Biochemist: One feature of this target stands out: a phenylalanine that sits out on a helix, ringed by lysines, instead of being buried in the core. The protein is a bacterial UDP-N-acetylglucosamine:LPS N-acetylglucosamine transferase, or possibly one domain of it. The binder is an 84-residue minibinder with three helices. Here are the two sequences.

Target: MKKDIKICLVGSSGGHLTHLYLLKDFWEEYDRFWVTFDKDDANSVLEYEKKYYCYFPTNRNIKNLFKNTMLAIKVLKKEKPDLIISSGAAVAVPFFYIGKLFGAKTVYLEVFDRIDSPTLTGKLVKPVTDKFLVQWEELEKIYKNSKNIGGIF

Starting binder: QEFDFNDEKDLAKLAELMKLFMKFALENGDDFDFDFDDDDDDDEDFLRFMAAFVRYAADYLGGWEPEELLEFVEKFLDSLDFDV

Here is the predicted structure of the unmutated complex.
């Protein structure tokens, strides 16, 4: 196995999960686990992947923010990933903040649907993100020191 | 009085508050008996955690009233992007 690197991939179901899955050429070579919603689309896509289920909805629900924070502490203590990658949405917040406290590197991918307006999740995780990836020139101007990787669709 | 997370100052306050919340949860989470496997979770234990956090964060930030902190948190949660 090339380098003993373990990757945590965090994303809500739907488009956020799809964005992470499209990076398969990168992550398939590494030991990894996922954090996503217990929903049919996520379970179908990740049928043979090691996964943990987080709490949803993640917006307008302070109790779920707390629950996902406690989940992040538990999972990240157990798994000790070297790298955490997320496309959002708000579930990325506890995993990135707790992950940095445990010494993990963090990579955030702003989703394709965001052309020229930053998300609050993106803005909030930016200070704890080692590599911040965008897909549009307008976002590159907004997120200082981000990297434009072009559209991945 | 109104918080706006497009404003750098309010965003910086949010990031600091989030850092405090995560540290508080890491250091004190075991002191609260939460059952995350049960959808009928006891809201009382969660509210006790939140009350303790609000007092901790207000003291740390030096002069925030607990009510101001709660309004700030509510604005944050209302501003978060929708999941699908």
């Amino acid at each position: 196995m090339k380098k003993d690197i373990k990757i945590c991939l965090v994303g809500s179901s739907g488009g956020h999960l799809t964005h992470l899955y499209l990076l398969k050429d990168f992550w398939e070579e590494y030991d990894r686990f996922w954090v996503t919603f217990d929903k049919d689309d996520a379970n179908s896509v990740l049928e043979y992947e090691k996964k943990y289920y987080c709490y949803f909805p993640t917006n307008r629900n302070i109790k779920n923010l707390f629950k996902n924070t406690m989940l992040a502490i538990k999972v990240l203590k157990k798994e000790k990933p070297d790298l955490i990658i997320s496309s959002g949405a708000a579930v990325a917040v506890p995993f990135f903040y707790i992950g940095k406290l445990f010494g993990a590197k963090t990579v955030y991918l702003e989703v394709f649907d965001r052309i020229d307006s930053p998300t609050l999740t993106g803005k909030l995780v930016k200070p704890v993100t080692d590599k911040f990836l965008v897909q549009w020139e307008e976002l590159e101007k907004i997120y200082k020191n981000s990297k434009n990787i072009g559209g991945i669709f | 009085q109104e918080f706006d997370f497009n404003d750098e100052k309010d965003l910086a306050k949010l990031a600091e508050l989030m850092k405090l919340f995560m540290k508080f949860a890491l250091e004190n989470g075991d002191d609260f008996d939460f059952d995350f496997d049960d959808d009928d979770d006891d809201d009382e234990d969660f509210l006790r955690f939140m009350a303790a956090f609000v007092r901790y964060a207000a003291d740390y930030l030096g002069g925030w009233e607990p009510e101001e902190l709660l309004e700030f948190v509510e604005k944050f949660l209302d501003s978060l992007d929708f999941d699908v």

Which residue is that phenylalanine, and what surrounds it?

Structural biologist: It is the target's Phe66. Beside it are Ile62, Met70 and Ile73, which are greasy, and Lys63, Lys67 and Lys74, which are positively charged. A second nonpolar patch runs through Val93, Tyr97, Leu101, Leu120 and Leu124, and Arg60 and Arg114 lie near the binder's C-terminal tail. The starting binder lays helix 1 along the nonpolar patches, with acidic residues near several of the basic ones. Everything we discuss is computed, the structures and the verdicts alike: a structure prediction model's scoring of the interface settles each comparison, and no assay has been done.

Biochemist: Start with the binder's Leu11, near the beginning of helix 1. What does the swap Leu11→Tyr do?

Structural biologist: This design is expected to be a weaker binder than the starting one, so Leu11 stays. Leu11 rests against the target's Lys123, and Tyr11 does too, so the listed contacts don't explain the drop. Tyrosine is bulkier and more polar than leucine, and that may suit this spot less well, but this is only an inference.

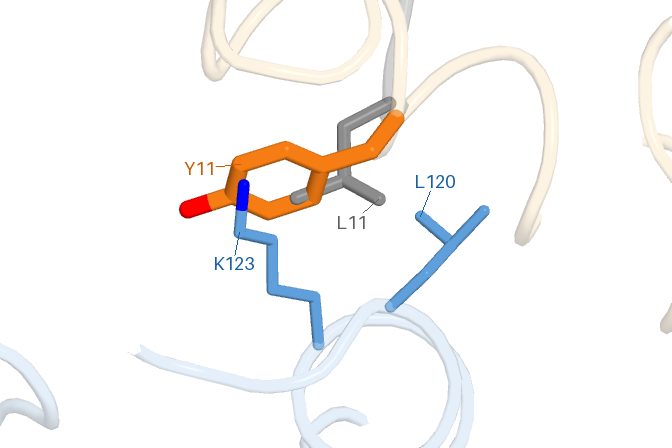
Leu11→Tyr, with the old side chain in gray, the new one in orange and the target's Leu120 and Lys123 in blue. In every panel, a dashed line is a polar contact in that particular model; the discussion ignores those that don't recur across predictions.

Biochemist: Now the other end of the chain. Leu80 is in the C-terminal loop. What about Leu80→Ile?

Structural biologist: No real change is expected in binding strength, and the working design keeps its leucine. Leu80 touches the target's Asn59, Ala90 and Leu120, while Ile80 holds on to Leu120 alone. Nearby, the binder's Phe82 picks up contacts with Asn59 and Ala90, as Phe76 and Leu77 lose some of theirs. Isoleucine is as greasy as leucine and similar in size, which probably helps it pass here.

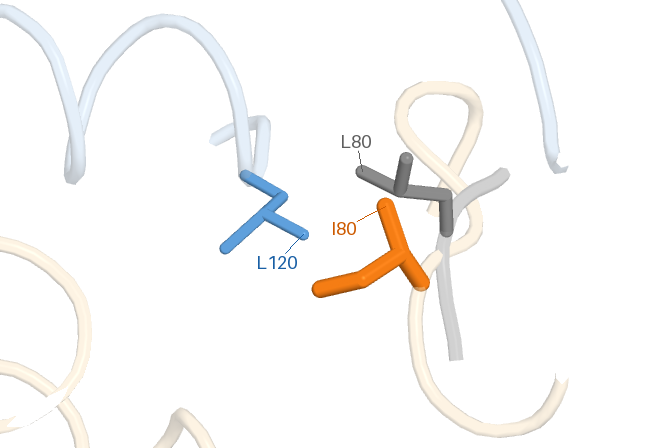
Leu80→Ile, with the old binder laid onto the new pose and the target's Leu120 shown.

Biochemist: Phe21 lies in the middle of helix 1. Suppose it gains a hydroxyl group: Phe21→Tyr.

Structural biologist: That design is expected to be a stronger binder, and Tyr21 joins the working design. Phe21 packs against the target's Phe66 and Thr69. Tyr21 gives up the Phe66 contact but stays against Thr69 and adds a hydrogen bond to it. A likely reason is that tyrosine keeps the aromatic ring while offering a polar group to a polar neighbor.

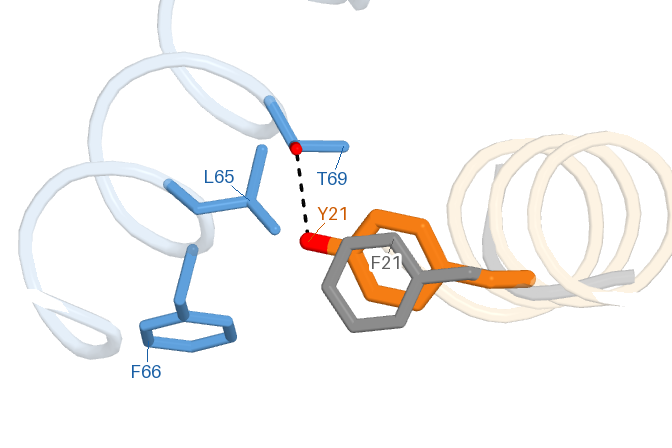
Phe21→Tyr, with the target's Leu65, Phe66 and Thr69 shown.

Biochemist: One turn along from Leu11 is Leu14. Does a larger nonpolar side chain work there, as in Leu14→Phe?

Structural biologist: It is expected to be a much weaker binder, so the leucine stays. Both side chains pack on the target's Leu124, so the direct contact survives. Around it, though, the binder's Met18 loses its own hold on Leu124 and Leu80 loses Asn59. The simplest inference is that the bulkier ring disturbs its neighbors, though the contacts alone hardly account for so large a drop.

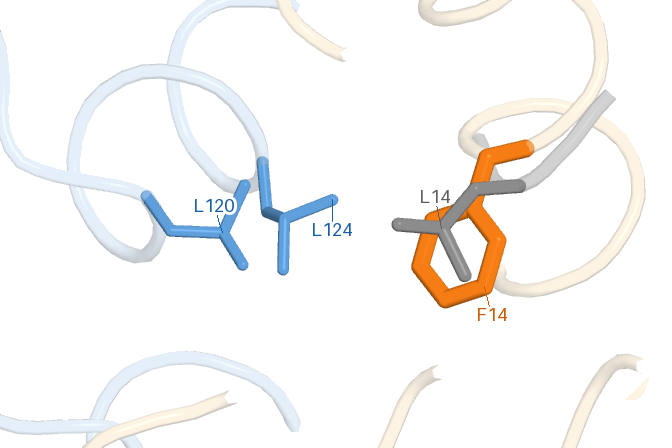
Leu14→Phe, with the target's Leu120 and Leu124 shown.

Biochemist: Back to the C-terminal loop, with an aromatic this time: Leu80→Tyr.

Structural biologist: This one is expected to be a weaker binder, and Leu80 remains. Tyr80 keeps Leu120 but loses Asn59 and Ala90. Isoleucine loses the same two contacts at no predicted cost, so their loss can't be the whole story. What sets tyrosine apart is its size and its hydroxyl group, and either could be a poor match for a place where leucine and isoleucine both do.

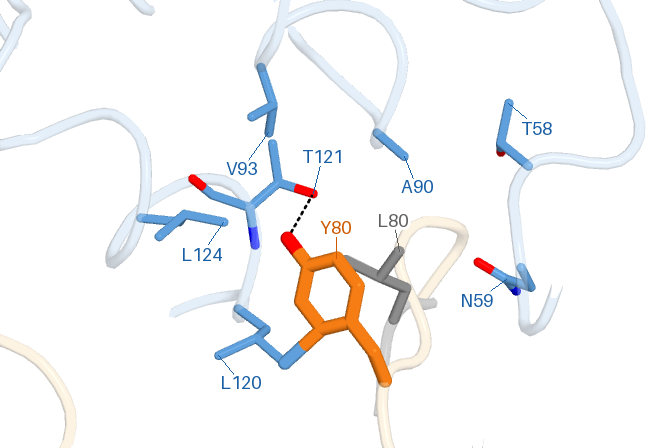
Leu80→Tyr, with the target's Thr58, Asn59, Ala90, Val93, Leu120, Thr121 and Leu124 shown.

Biochemist: Phe36 sits in the loop between helices 1 and 2. What if the ring is traded for a flexible chain, Phe36→Met?

Structural biologist: The two are expected to bind about equally well, so the working design keeps Phe36. The phenylalanine packs on the target's Phe66, Lys67 and Met70, whereas Met36 has no lasting contact with the target. One would expect that to cost something. Small gains by the binder's Leu77 and Asp83 elsewhere may compensate, but the contacts don't settle it.

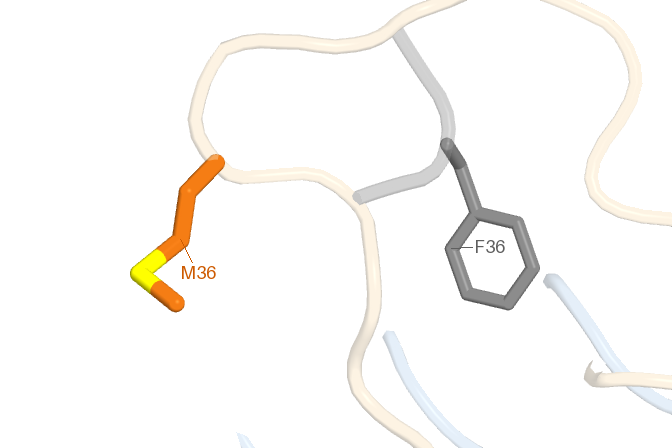
Phe36→Met, with the old binder laid onto the new pose; no target residue is close enough to be drawn.

Biochemist: Further along helix 1 is Leu26. Try trimming it: Leu26→Val.

Structural biologist: Little difference is expected, and Leu26 is retained. Leu26 lies against the target's Ile73, Leu101 and Phe102. Val26 touches all three and Ile98 as well. Both side chains are nonpolar in nonpolar surroundings, which fits the even result.

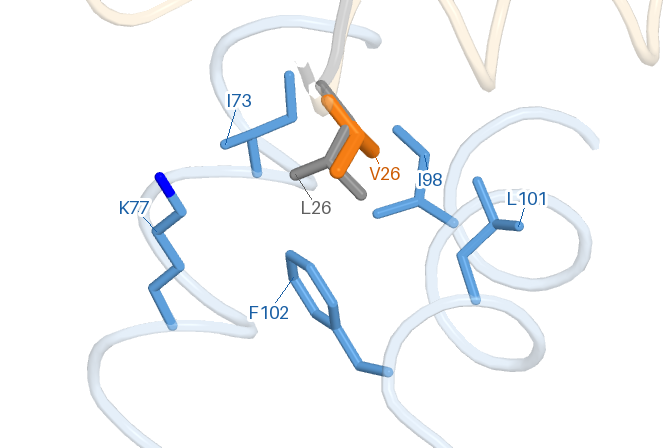
Leu26→Val, with the target's Ile73, Lys77, Ile98, Leu101 and Phe102 shown.

Biochemist: The tail carries two acids, Asp81 and Asp83. Consider a double swap, Asp81→Asn with Asp83→Glu.

Structural biologist: The pair is expected to be a much weaker binder, so both aspartates stay. Asp81 forms a salt bridge with the target's Arg114; Asn81 has no charge to do that and packs on Arg60 instead. Asp83 hydrogen-bonds to Ser12 and Thr58 and touches Phe37 and Ala89, whereas Glu83, though still acidic, is longer and finds no steady partner. Losing these polar contacts plausibly explains the drop, but the design can't say which swap matters more.

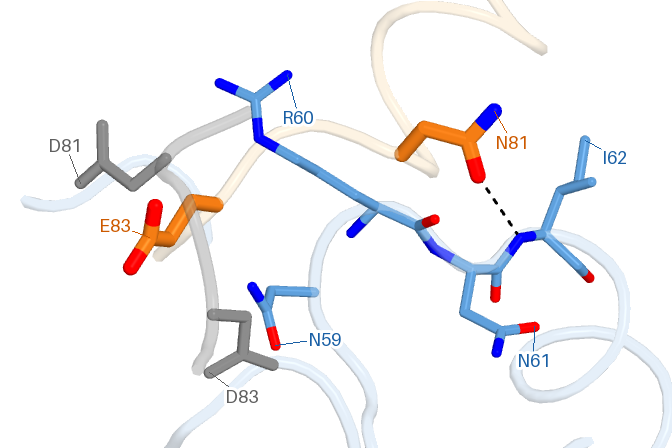
Asp81→Asn and Asp83→Glu, with the old binder laid onto the new pose and the target's Asn59, Arg60, Asn61 and Ile62 shown.

Biochemist: Another pair, both in helix 1: Ala15→Ile, near Leu14, and Gly29→Tyr, near the helix's far end.

Structural biologist: Together they are expected to make a stronger binder, and both enter the working design. Ala15 only grazes the target's Tyr97 and Leu124, while Ile15 packs on Pro127. Gly29 has no side chain to reach with, and Tyr29 covers Met70, Ile73 and Lys74. The binder's Phe36 also shifts, from Phe66 and Lys67 toward Leu71 and Lys74. More nonpolar surface in contact is a reasonable explanation, but neither swap can claim the gain alone.

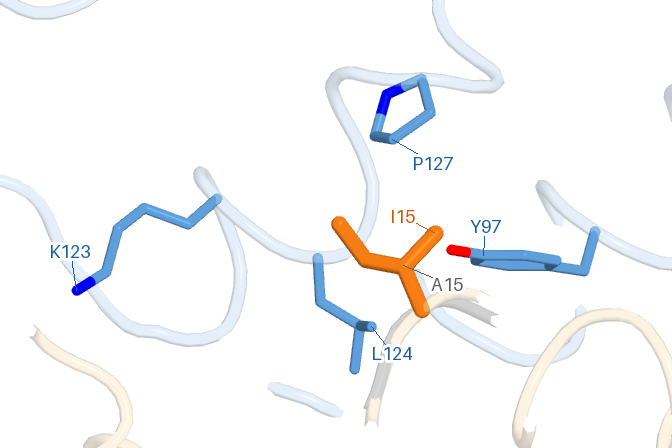
Ala15→Ile, with the target's Tyr97, Lys123, Leu124 and Pro127 shown.

Biochemist: Next, a design that takes Tyr21 back to phenylalanine and also changes its neighbor one turn or so on: Tyr21→Phe with Leu26→Ile.

Structural biologist: It is expected to be neither stronger nor weaker to any real degree, so Tyr21 and Leu26 stay. Phe21 still packs on Thr69 but loses the hydrogen bond. Ile26 keeps Ile73, Leu101 and Phe102 and adds Ile98. The isoleucine may make up for the missing hydroxyl, or the hydroxyl may matter less in this improved background. With both swaps made at once, we can't tell.

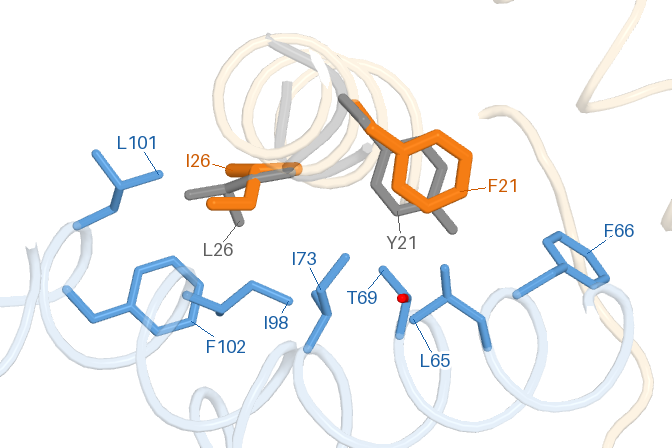
Tyr21→Phe and Leu26→Ile, with the target's Leu65, Phe66, Thr69, Ile73, Ile98, Leu101 and Phe102 shown.

Biochemist: Asp45 is in helix 2, and Val84 is the very last residue. What about Asp45→Val together with Val84→Ile?

Structural biologist: Again the prediction is a tie, and neither swap is kept. Asp45 rests on the target's Phe66, which Val45 scarcely meets. At the tail, Val84 brushes residues 13 to 16, while Ile84 brushes Lys39 and Pro57. Meanwhile the binder's Asp42 forms a salt bridge with Lys63 as it leaves Lys67. Those gains and losses may simply offset one another.

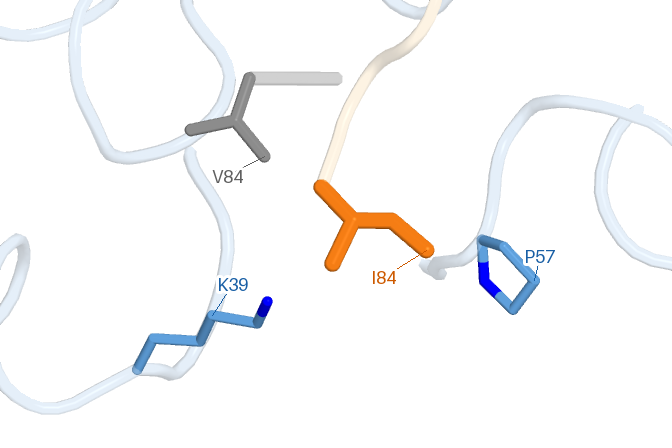
Val84→Ile, with the old binder laid onto the new pose and the target's Lys39 and Pro57 shown.

Biochemist: Asn28 is near the end of helix 1, next to the new Tyr29. Would Asn28→Phe do anything?

Structural biologist: Very little: binding is expected to be about the same, and Asn28 stays. Neither asparagine nor phenylalanine has a steady contact with the target here. An aromatic ring can't add much to an interface it doesn't reach.

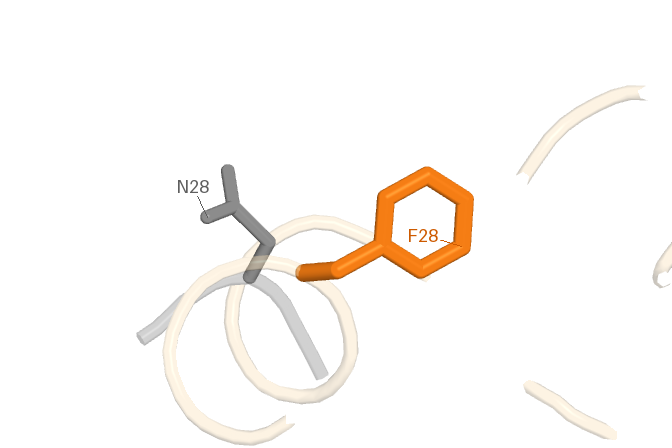
Asn28→Phe; no target residue is close enough to be drawn.

Biochemist: And Leu61→Phe, in helix 2?

Structural biologist: This design, too, is expected to perform on a par with the working design, which keeps Leu61. Neither side chain touches the target. A few contacts shift elsewhere, some gained and some lost, with no clear net effect.

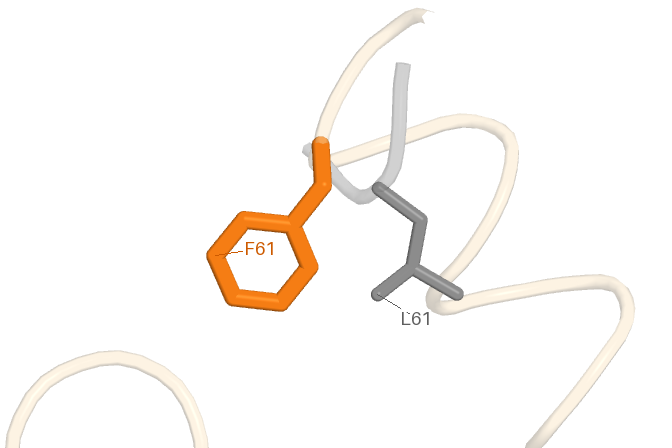
Leu61→Phe; no target residue is close enough to be drawn.

Biochemist: Return to the tail, where Phe82 sits between the two aspartates. Replace the ring with an acid: Phe82→Glu.

Structural biologist: That is expected to be a stronger binder, and Glu82 is carried forward. Phe82 packs on the target's Asn59. Glu82 hydrogen-bonds to Asn59 and forms a salt bridge with Arg60, and its backbone hydrogen-bonds to Arg114. A negative charge beside an arginine is the likely benefit.

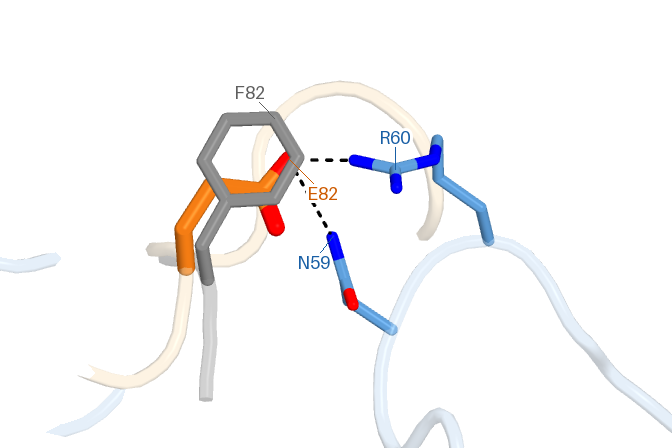
Phe82→Glu, with the target's Asn59 and Arg60 shown.

Biochemist: Asp78, in helix 3, is also near Arg60. What happens if its charge goes, with Asp78→Val?

Structural biologist: Nothing much is expected to change, so the aspartate stays. Asp78 barely meets Arg60, and Val78 is no closer. An acid that makes no firm contact with the arginine probably contributes little through it.

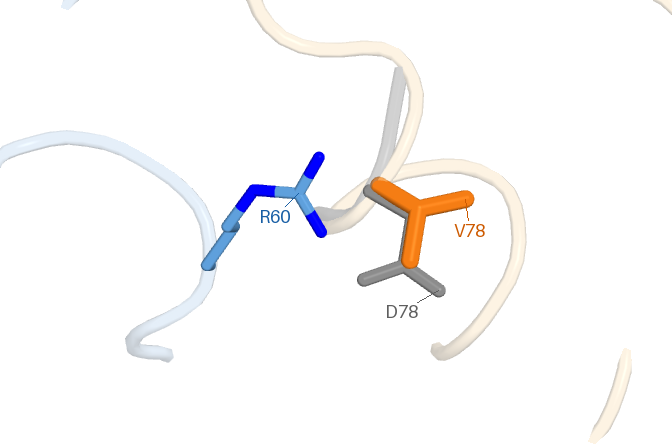
Asp78→Val, with the target's Arg60 shown.

Biochemist: Then Leu11 once more, this time with a flexible nonpolar chain: Leu11→Met.

Structural biologist: It is expected to match the working design, not beat it, so Leu11 stays. Met11 keeps Lys123 and adds Leu120 and Leu124, yet the extra contacts bring no predicted gain. Methionine, like leucine, is nonpolar and unbranched by any ring, which may be why it is tolerated where tyrosine isn't.

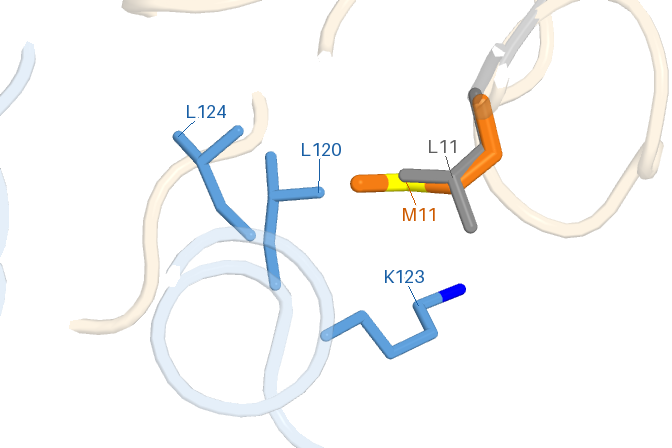
Leu11→Met, with the target's Leu120, Lys123 and Leu124 shown.

Biochemist: So which design comes out ahead overall?

Structural biologist: The one that gained Glu82. It differs from the starting binder by four swaps, Phe21→Tyr, Ala15→Ile, Gly29→Tyr and Phe82→Glu, and is expected to be a much stronger binder than that start.

Final binder: QEFDFNDEKDLAKLIELMKLYMKFALENYDDFDFDFDDDDDDDEDFLRFMAAFVRYAADYLGGWEPEELLEFVEKFLDSLDEDV

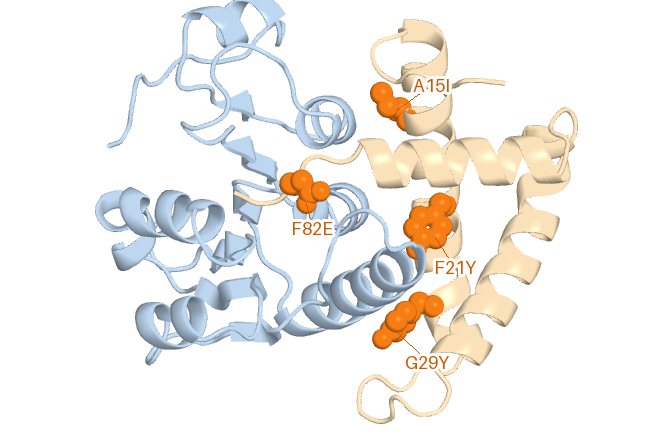
The whole final complex, with the target in pale blue, the binder in pale orange and the side chains that differ from the start as orange spheres.

Biochemist: What does this target want from a binder, then?

Structural biologist: The predictions favor a nonpolar helix 1 with well-chosen sizes. Leu14 should stay leucine rather than become phenylalanine. Position 11 accepts leucine or methionine but not tyrosine, and position 26 takes leucine or valine, with isoleucine tested only alongside another swap. Isoleucine at 15 and tyrosine at 29 are favored as a pair. Tyrosine at 21 helps when introduced, though the later return to phenylalanine, made together with a change at 26, costs nothing clear.

In the tail, the predictions favor leucine or isoleucine at 80 and glutamate at 82, facing Arg60. They also favor keeping Asp81 and Asp83, whose separate roles remain unknown. In the final model, both aspartates hydrogen-bond to the target, and Asp42 and Asp43 pair with Lys67 and Lys63.

What to avoid is a bulky ring at 14, tyrosine at 11 or 80, and the paired change at 81 and 83. Charge helps where it meets a basic partner, as at 82, and seems to matter little where it doesn't, as at 78. Nor do more contacts guarantee a better prediction: methionine at 11 adds some without a gain, and methionine at 36 loses its own without a penalty.